Mutating a nanobody against a RelE/ParE family toxin

The starting design is a 123-residue nanobody that sits against a largely helical face of its target, a RelE/ParE family toxin from a type II toxin-antitoxin system of Actinomycetota. All structures and changes in binding here come from computation, not experiment. Residues are numbered sequentially along each chain, without an antibody numbering scheme.

Target: MTADEPYQIVVARSAARAIAEELPEFVATAVVETITGPLLSDPRRLGAALRNELEGLWSLRRDAYRVVYRIDDARREVVVLRVGHRREVYRPA

Starting design: QVQLVESGGGLVQAGGSLRLSCAASESISNFRDIGWFRQAPGPEREFVATILWEVDIPYYRNSVKGRFTISRDNAKNTVYLQMNNMKPEDTAVYYCAASPRIHIRRSEKYDYWGQGTQVTVSS

The nanobody's CDR2 loop lays mostly hydrophobic side chains on the target's V11, A16, I19, A20, V32 and T36. CDR3 covers the target's A28 and V32 and reaches the backbone around A20, while CDR1 and the framework each supply a salt bridge. Every mutation is made in the nanobody and compared with the working design, the best so far, which is initially this one.

The first design is S99->A, at a CDR3 serine with no steady target contact. The mutation is predicted to be very harmful, and the nanobody can no longer be placed with confidence. Contacts do not explain this, though the hydroxyl may help hold the loop's shape.

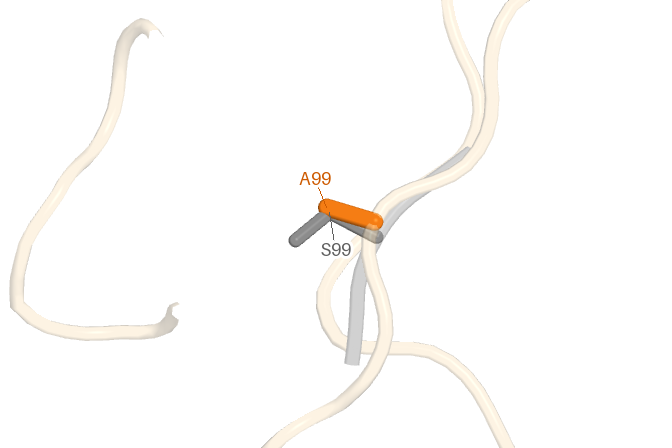
S99->A overlaid on the working design's pose, with the old side chain gray and the new one orange; target residues, blue in close-ups, are too distant to appear here. Only one of the repeated predictions is pictured each time, with dashes for its possible hydrogen bonds; the discussion ignores those that don't recur across predictions.

R32->H/Y59->V changes two loops. In CDR1, R32 forms a salt bridge with the target's E33 and a hydrogen bond to its T36, while Y59 in CDR2 rests on the target's A20. The modelled interface deteriorates sharply, leaving no reliable pose. Both replacements are shorter and histidine is mostly uncharged, so either could be responsible.

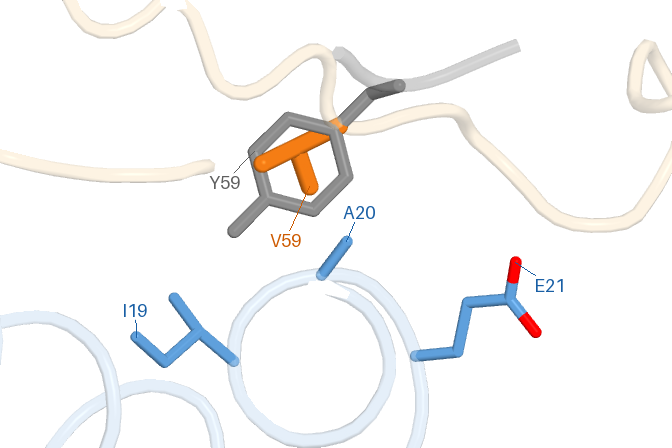
Y59->V beside the target's I19, A20 and E21.

E54->L replaces a CDR2 glutamate that lies against the target's T36. This is predicted to be harmful, and the placement becomes uncertain. Leucine could in principle pack on threonine's methyl group, so the old contact offers no clear explanation.

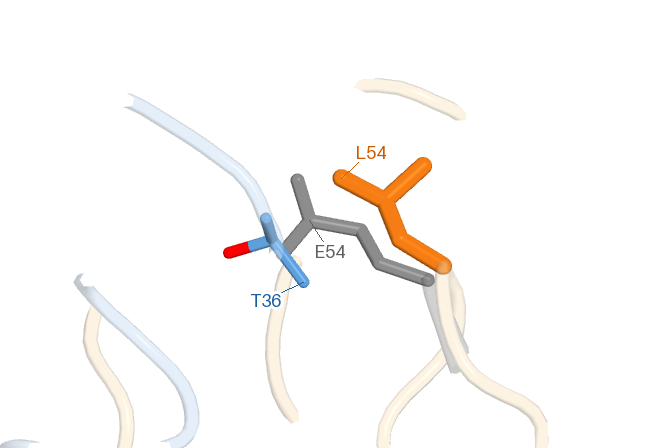
E54->L beside the target's T36.

In V55->I/I104->P, the CDR2 valine touches the target's V11 and the CDR3 isoleucine touches its A28. The pair is predicted to be strongly harmful, with no dependable arrangement of the chains. Isoleucine may crowd the first site, or proline may distort CDR3.

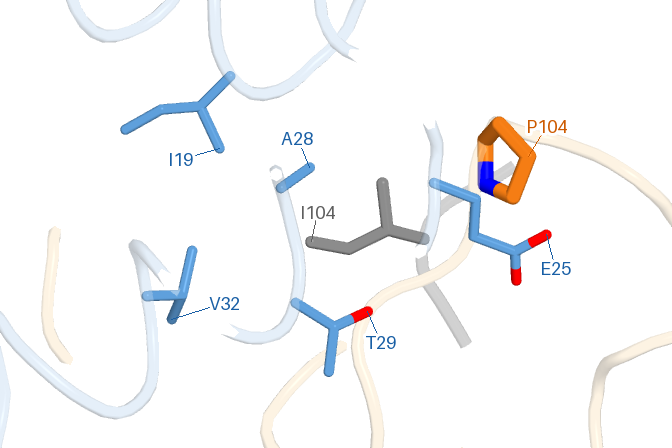
I104->P among the target's I19, E25, A28, T29 and V32.

I102->V/R105->K alters two CDR3 residues. I102 covers the target's V32 and E33. R105 hydrogen-bonds to the backbone of the target's I19, A20 and L23 and leans on its A20 and E21. The modelled interface deteriorates badly and the pose is in doubt. Lysine keeps the charge but lacks arginine's broad array of hydrogen-bond donors, a possible cause that this pairing cannot isolate.

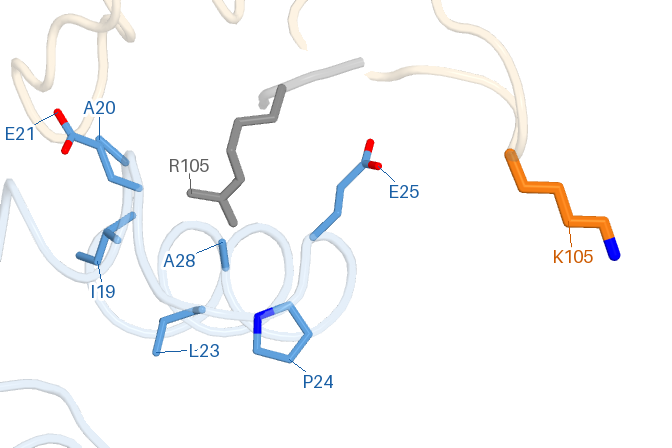
R105->K overlaid on the working design's pose, near the target's I19, A20, E21, L23 and E25.

P100->D exchanges a CDR3 proline that has no lasting contact with the target. The prediction is that it is harmful, and no clear pose emerges. Proline may stiffen the loop, or an added negative charge may be unwelcome near this glutamate-bearing face.

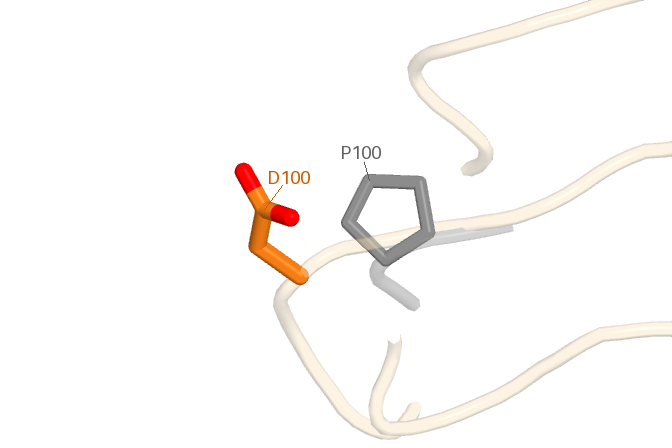
P100->D, with no target residue near enough to draw.

Next comes P58->N/R106->K. P58 in CDR2 only grazes the target's A20, and R106 in CDR3 lies against its E25. Together they are predicted to be harmless, but bring no gain and are not kept. N58 and K106 make much the same contacts, plausibly because one is peripheral and the other stays long and positive. Elsewhere, framework K65 loses its salt bridge to the target's E21, and R105 loses its hydrogen bonds to the target's I19 and L23, so these links appear dispensable.

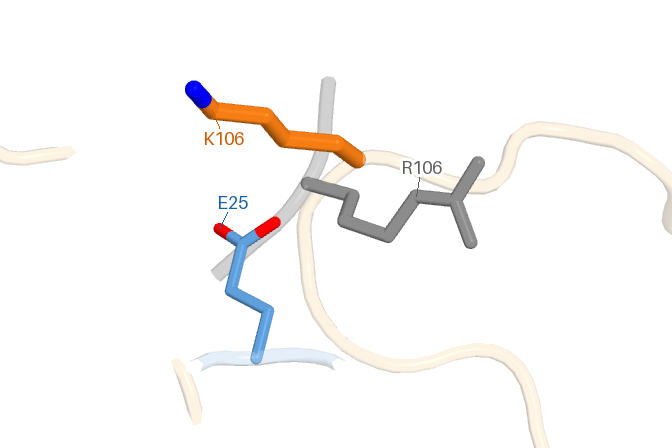
R106->K beside the target's E25.

L52->V/V55->Y involves two CDR2 residues that pack against the target's V32 and V11, respectively. The modelled interface deteriorates greatly, and the nanobody finds no settled position. The shorter valine could leave a gap, and the tyrosine could be too bulky.

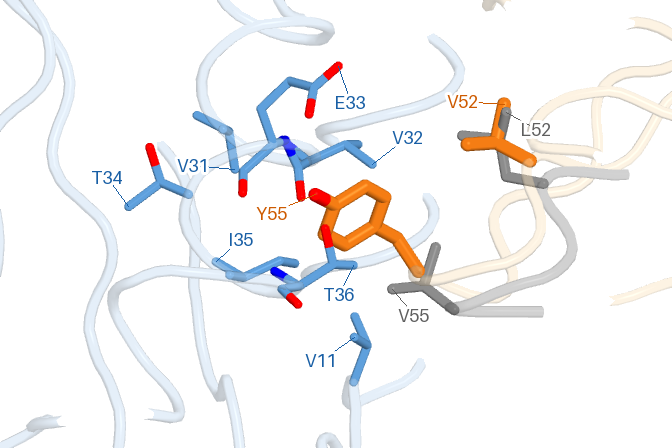
L52->V/V55->Y overlaid on the working design's pose, near the target's V11, V32, I35 and T36.

I104->A/R106->F changes the CDR3 residues facing the target's A28 and E25. This design's mutations are predicted to be very harmful, and its pose is unreliable. It gives up both hydrophobic bulk and a positive charge, and either loss could matter.

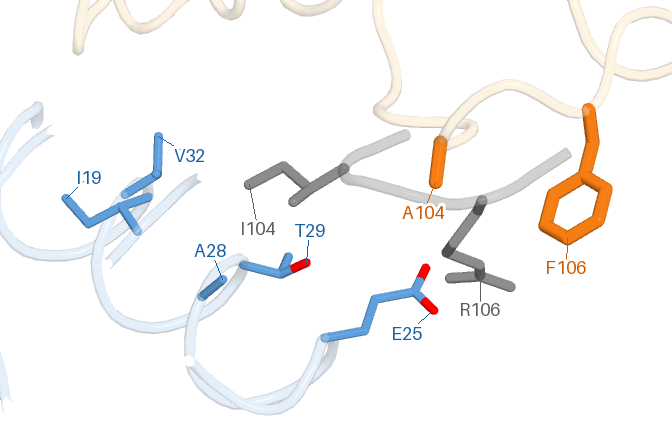
I104->A/R106->F overlaid on the working design's pose, near the target's I19, E25, A28, T29 and V32.

I104->R changes only the isoleucine on the target's A28. The modelled interface deteriorates severely, with no trustworthy placement. A charged group is probably hard to accommodate against such a nonpolar spot.

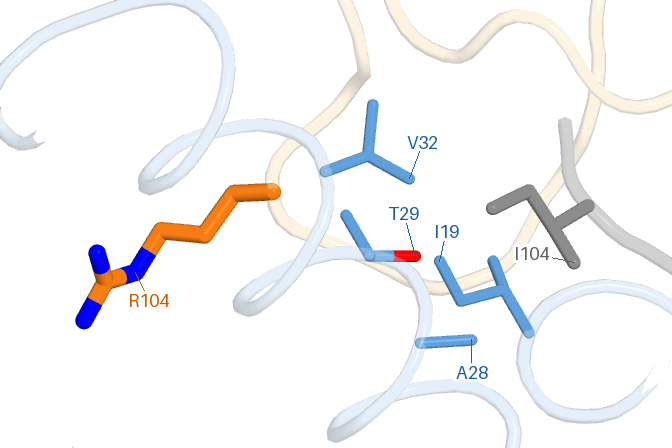
I104->R overlaid on the working design's pose, near the target's I19, A28, T29 and V32.

With V55->W, tryptophan replaces the valine on the target's V11. It is predicted to be highly harmful, and the model cannot settle on a complex. Tryptophan is hydrophobic too, so the likely difficulty is size or shape.

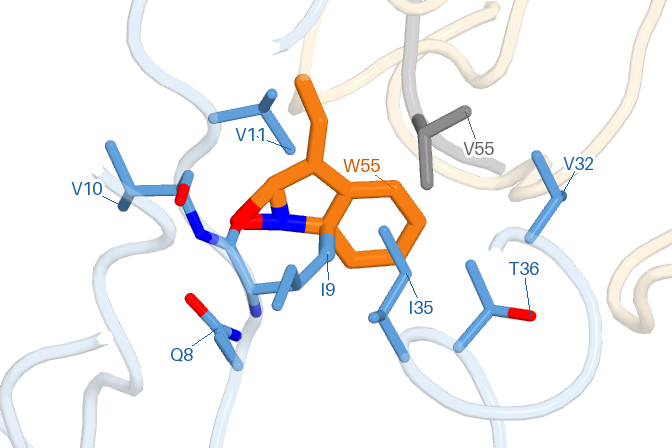
V55->W among the target's I9, V11, V32, I35 and T36.

R106->F now appears alone, replacing the arginine beside the target's E25. The modelled interface deteriorates markedly and loses its defined pose. Since lysine is tolerated here, albeit alongside P58->N, a flexible positive side chain seems to suit the glutamate better than an aromatic ring. This mutation could by itself account for the result of I104->A/R106->F.

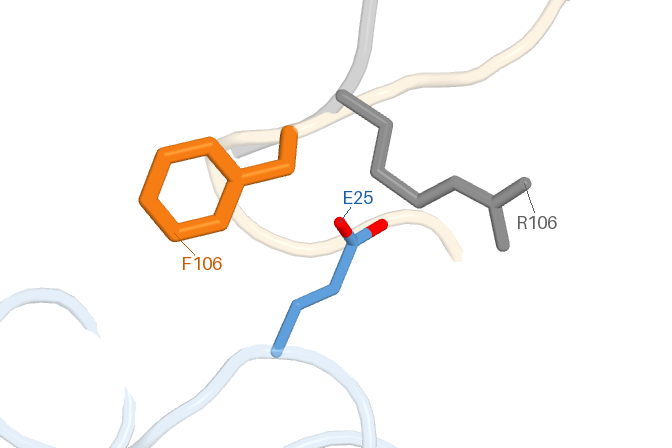
R106->F beside the target's E25.

I57->N concerns the CDR2 isoleucine that spans the target's A16, I19 and A20. The change is predicted to be very harmful, leaving the docking uncertain. Those three side chains offer an amide no hydrogen-bond partners, so asparagine probably sacrifices packing without compensation.

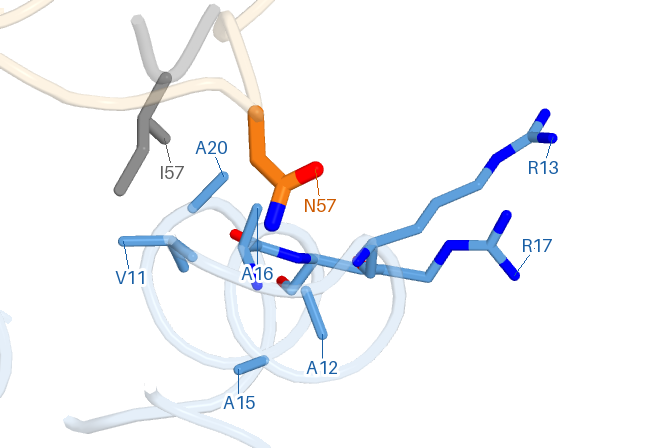
I57->N overlaid on the working design's pose, near the target's V11, A16, R17 and A20.

R105->W replaces the arginine that bonds to the target's backbone at I19, A20 and L23. The modelled interface deteriorates, and no convincing pose remains. Tryptophan has no charge and only one side-chain donor. Like the lysine design, this is consistent with a preference for arginine's guanidinium group.

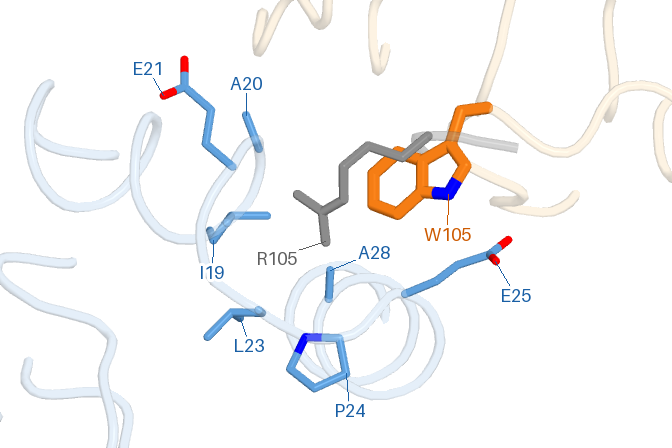
R105->W near the target's I19, A20, E21, L23 and E25.

E54->A/S99->A shortens the glutamate on the target's T36 and again changes the serine that lacks a steady contact. The combination is predicted to be strongly harmful, with the nanobody's position unresolved. S99->A alone does comparable damage, so little can be learned about alanine at 54.

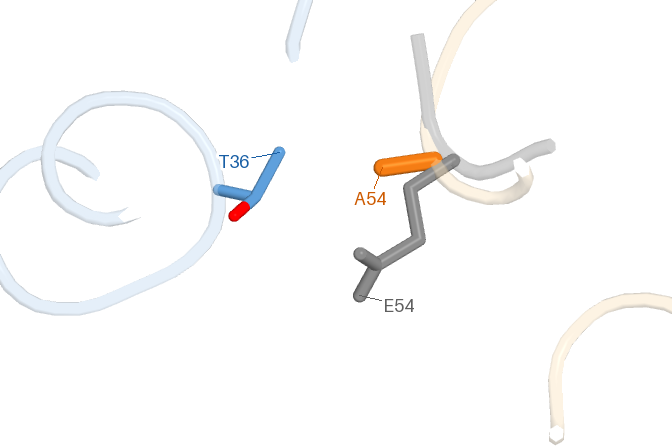
E54->A overlaid on the working design's pose, beside the target's T36.

V55->N puts an amide in place of the valine against the target's V11. The modelled interface deteriorates steeply and yields no firm pose. Asparagine is close to valine in size, so polarity is the likelier problem. Taken with the larger replacements, this suggests a snug, nonpolar site.

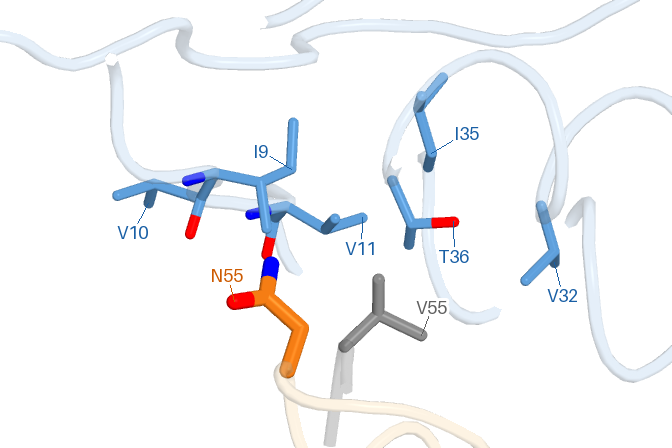
V55->N overlaid on the working design's pose, near the target's I9, V11, V32, I35 and T36.

I104->K returns to the isoleucine over the target's A28. Lysine is predicted to be very harmful, and the placement is again doubtful. It echoes arginine, supporting the inference that this position needs hydrophobic packing and tolerates positive charge poorly.

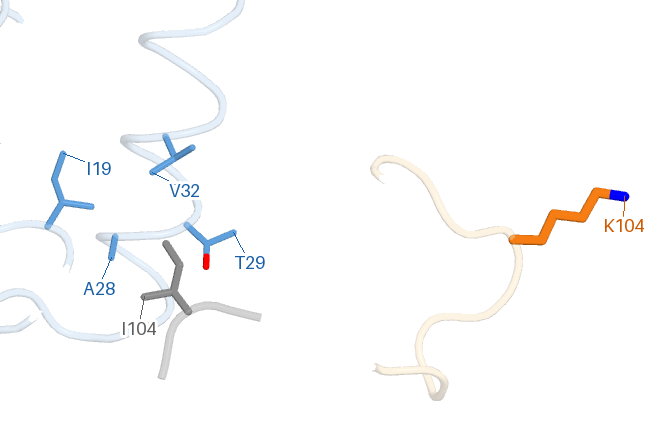
I104->K overlaid on the working design's pose, near the target's I19, A28, T29 and V32.

D33->A/I102->V pairs a CDR1 aspartate that has no steady target contact with the isoleucine on the target's V32 and E33. The modelled interface improves greatly, and this becomes the working design. The new alanine also makes no steady contact. V102 keeps the old packing, adds the target's T29, and forms a backbone hydrogen bond with its E33.

The neighbours shift too. V55 gains the target's V32, I104 moves from the target's A28 to its E25, and R105 forms a salt bridge with that glutamate. The links from K65 to the target's E21 and from R105 to its I19 disappear. Valine may let CDR3 sit closer, and removing the aspartate may ease repulsion from the acidic face, but neither mutation is tested alone. The gain does point to R105->K as the likelier culprit in I102->V/R105->K.

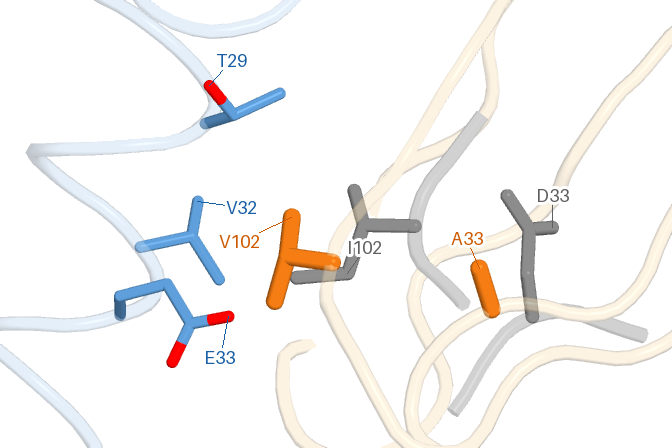
D33->A/I102->V with the target's T29, V32 and E33.

E54->L is tried on this new working design, where the glutamate still lies against the target's T36. This time it is predicted to be helpful, and it is kept. L54 packs on the same threonine, perhaps offering a better nonpolar match now that the neighbouring contacts have shifted. The same mutation is predicted to be harmful in the starting design, so its value evidently depends on the rest of the nanobody.

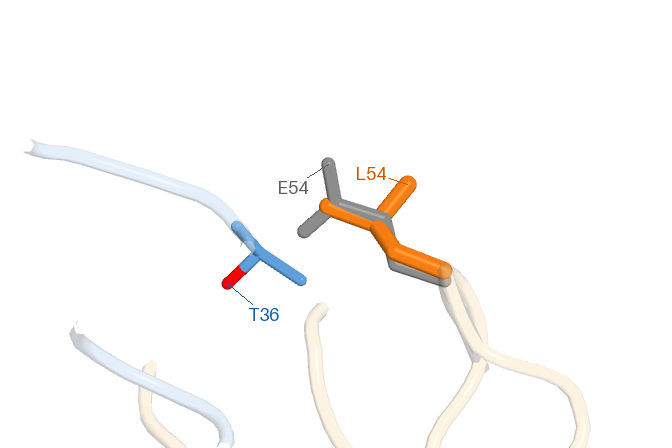
E54->L in the new working design, beside the target's T36.

The best design overall carries D33->A/E54->L/I102->V. It is predicted to be a large improvement on the start, although confidence in its modelled interface is only moderate.

Final design: QVQLVESGGGLVQAGGSLRLSCAASESISNFRAIGWFRQAPGPEREFVATILWLVDIPYYRNSVKGRFTISRDNAKNTVYLQMNNMKPEDTAVYYCAASPRVHIRRSEKYDYWGQGTQVTVSS

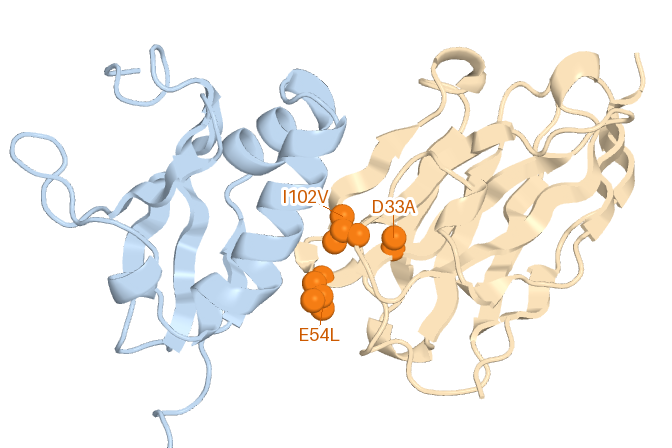
The final complex, with the target pale blue, the nanobody pale orange and the side chains that differ from the start as orange spheres.

For this target, the predictions favor an aliphatic core. The nanobody's L52, V55 and I57 cover the target's V11, A16, I19, A20 and V32, while V102 lies on its T29, V32 and E33, and I104 on its E25. Around that core, the final model has R101 and R105 forming salt bridges with the target's E33 and E25, respectively, and Y59 hydrogen-bonding to the backbone of its I19. Leucine at 54, against the target's T36, is favored only once D33->A/I102->V is present.

The predictions argue against bulky or polar residues at nanobody position 55, a polar residue at 57, positive charge at 104, and aromatic replacements for the arginines at 105 and 106. They also favor keeping S99 and P100, which appear to matter despite making no steady contact with the target.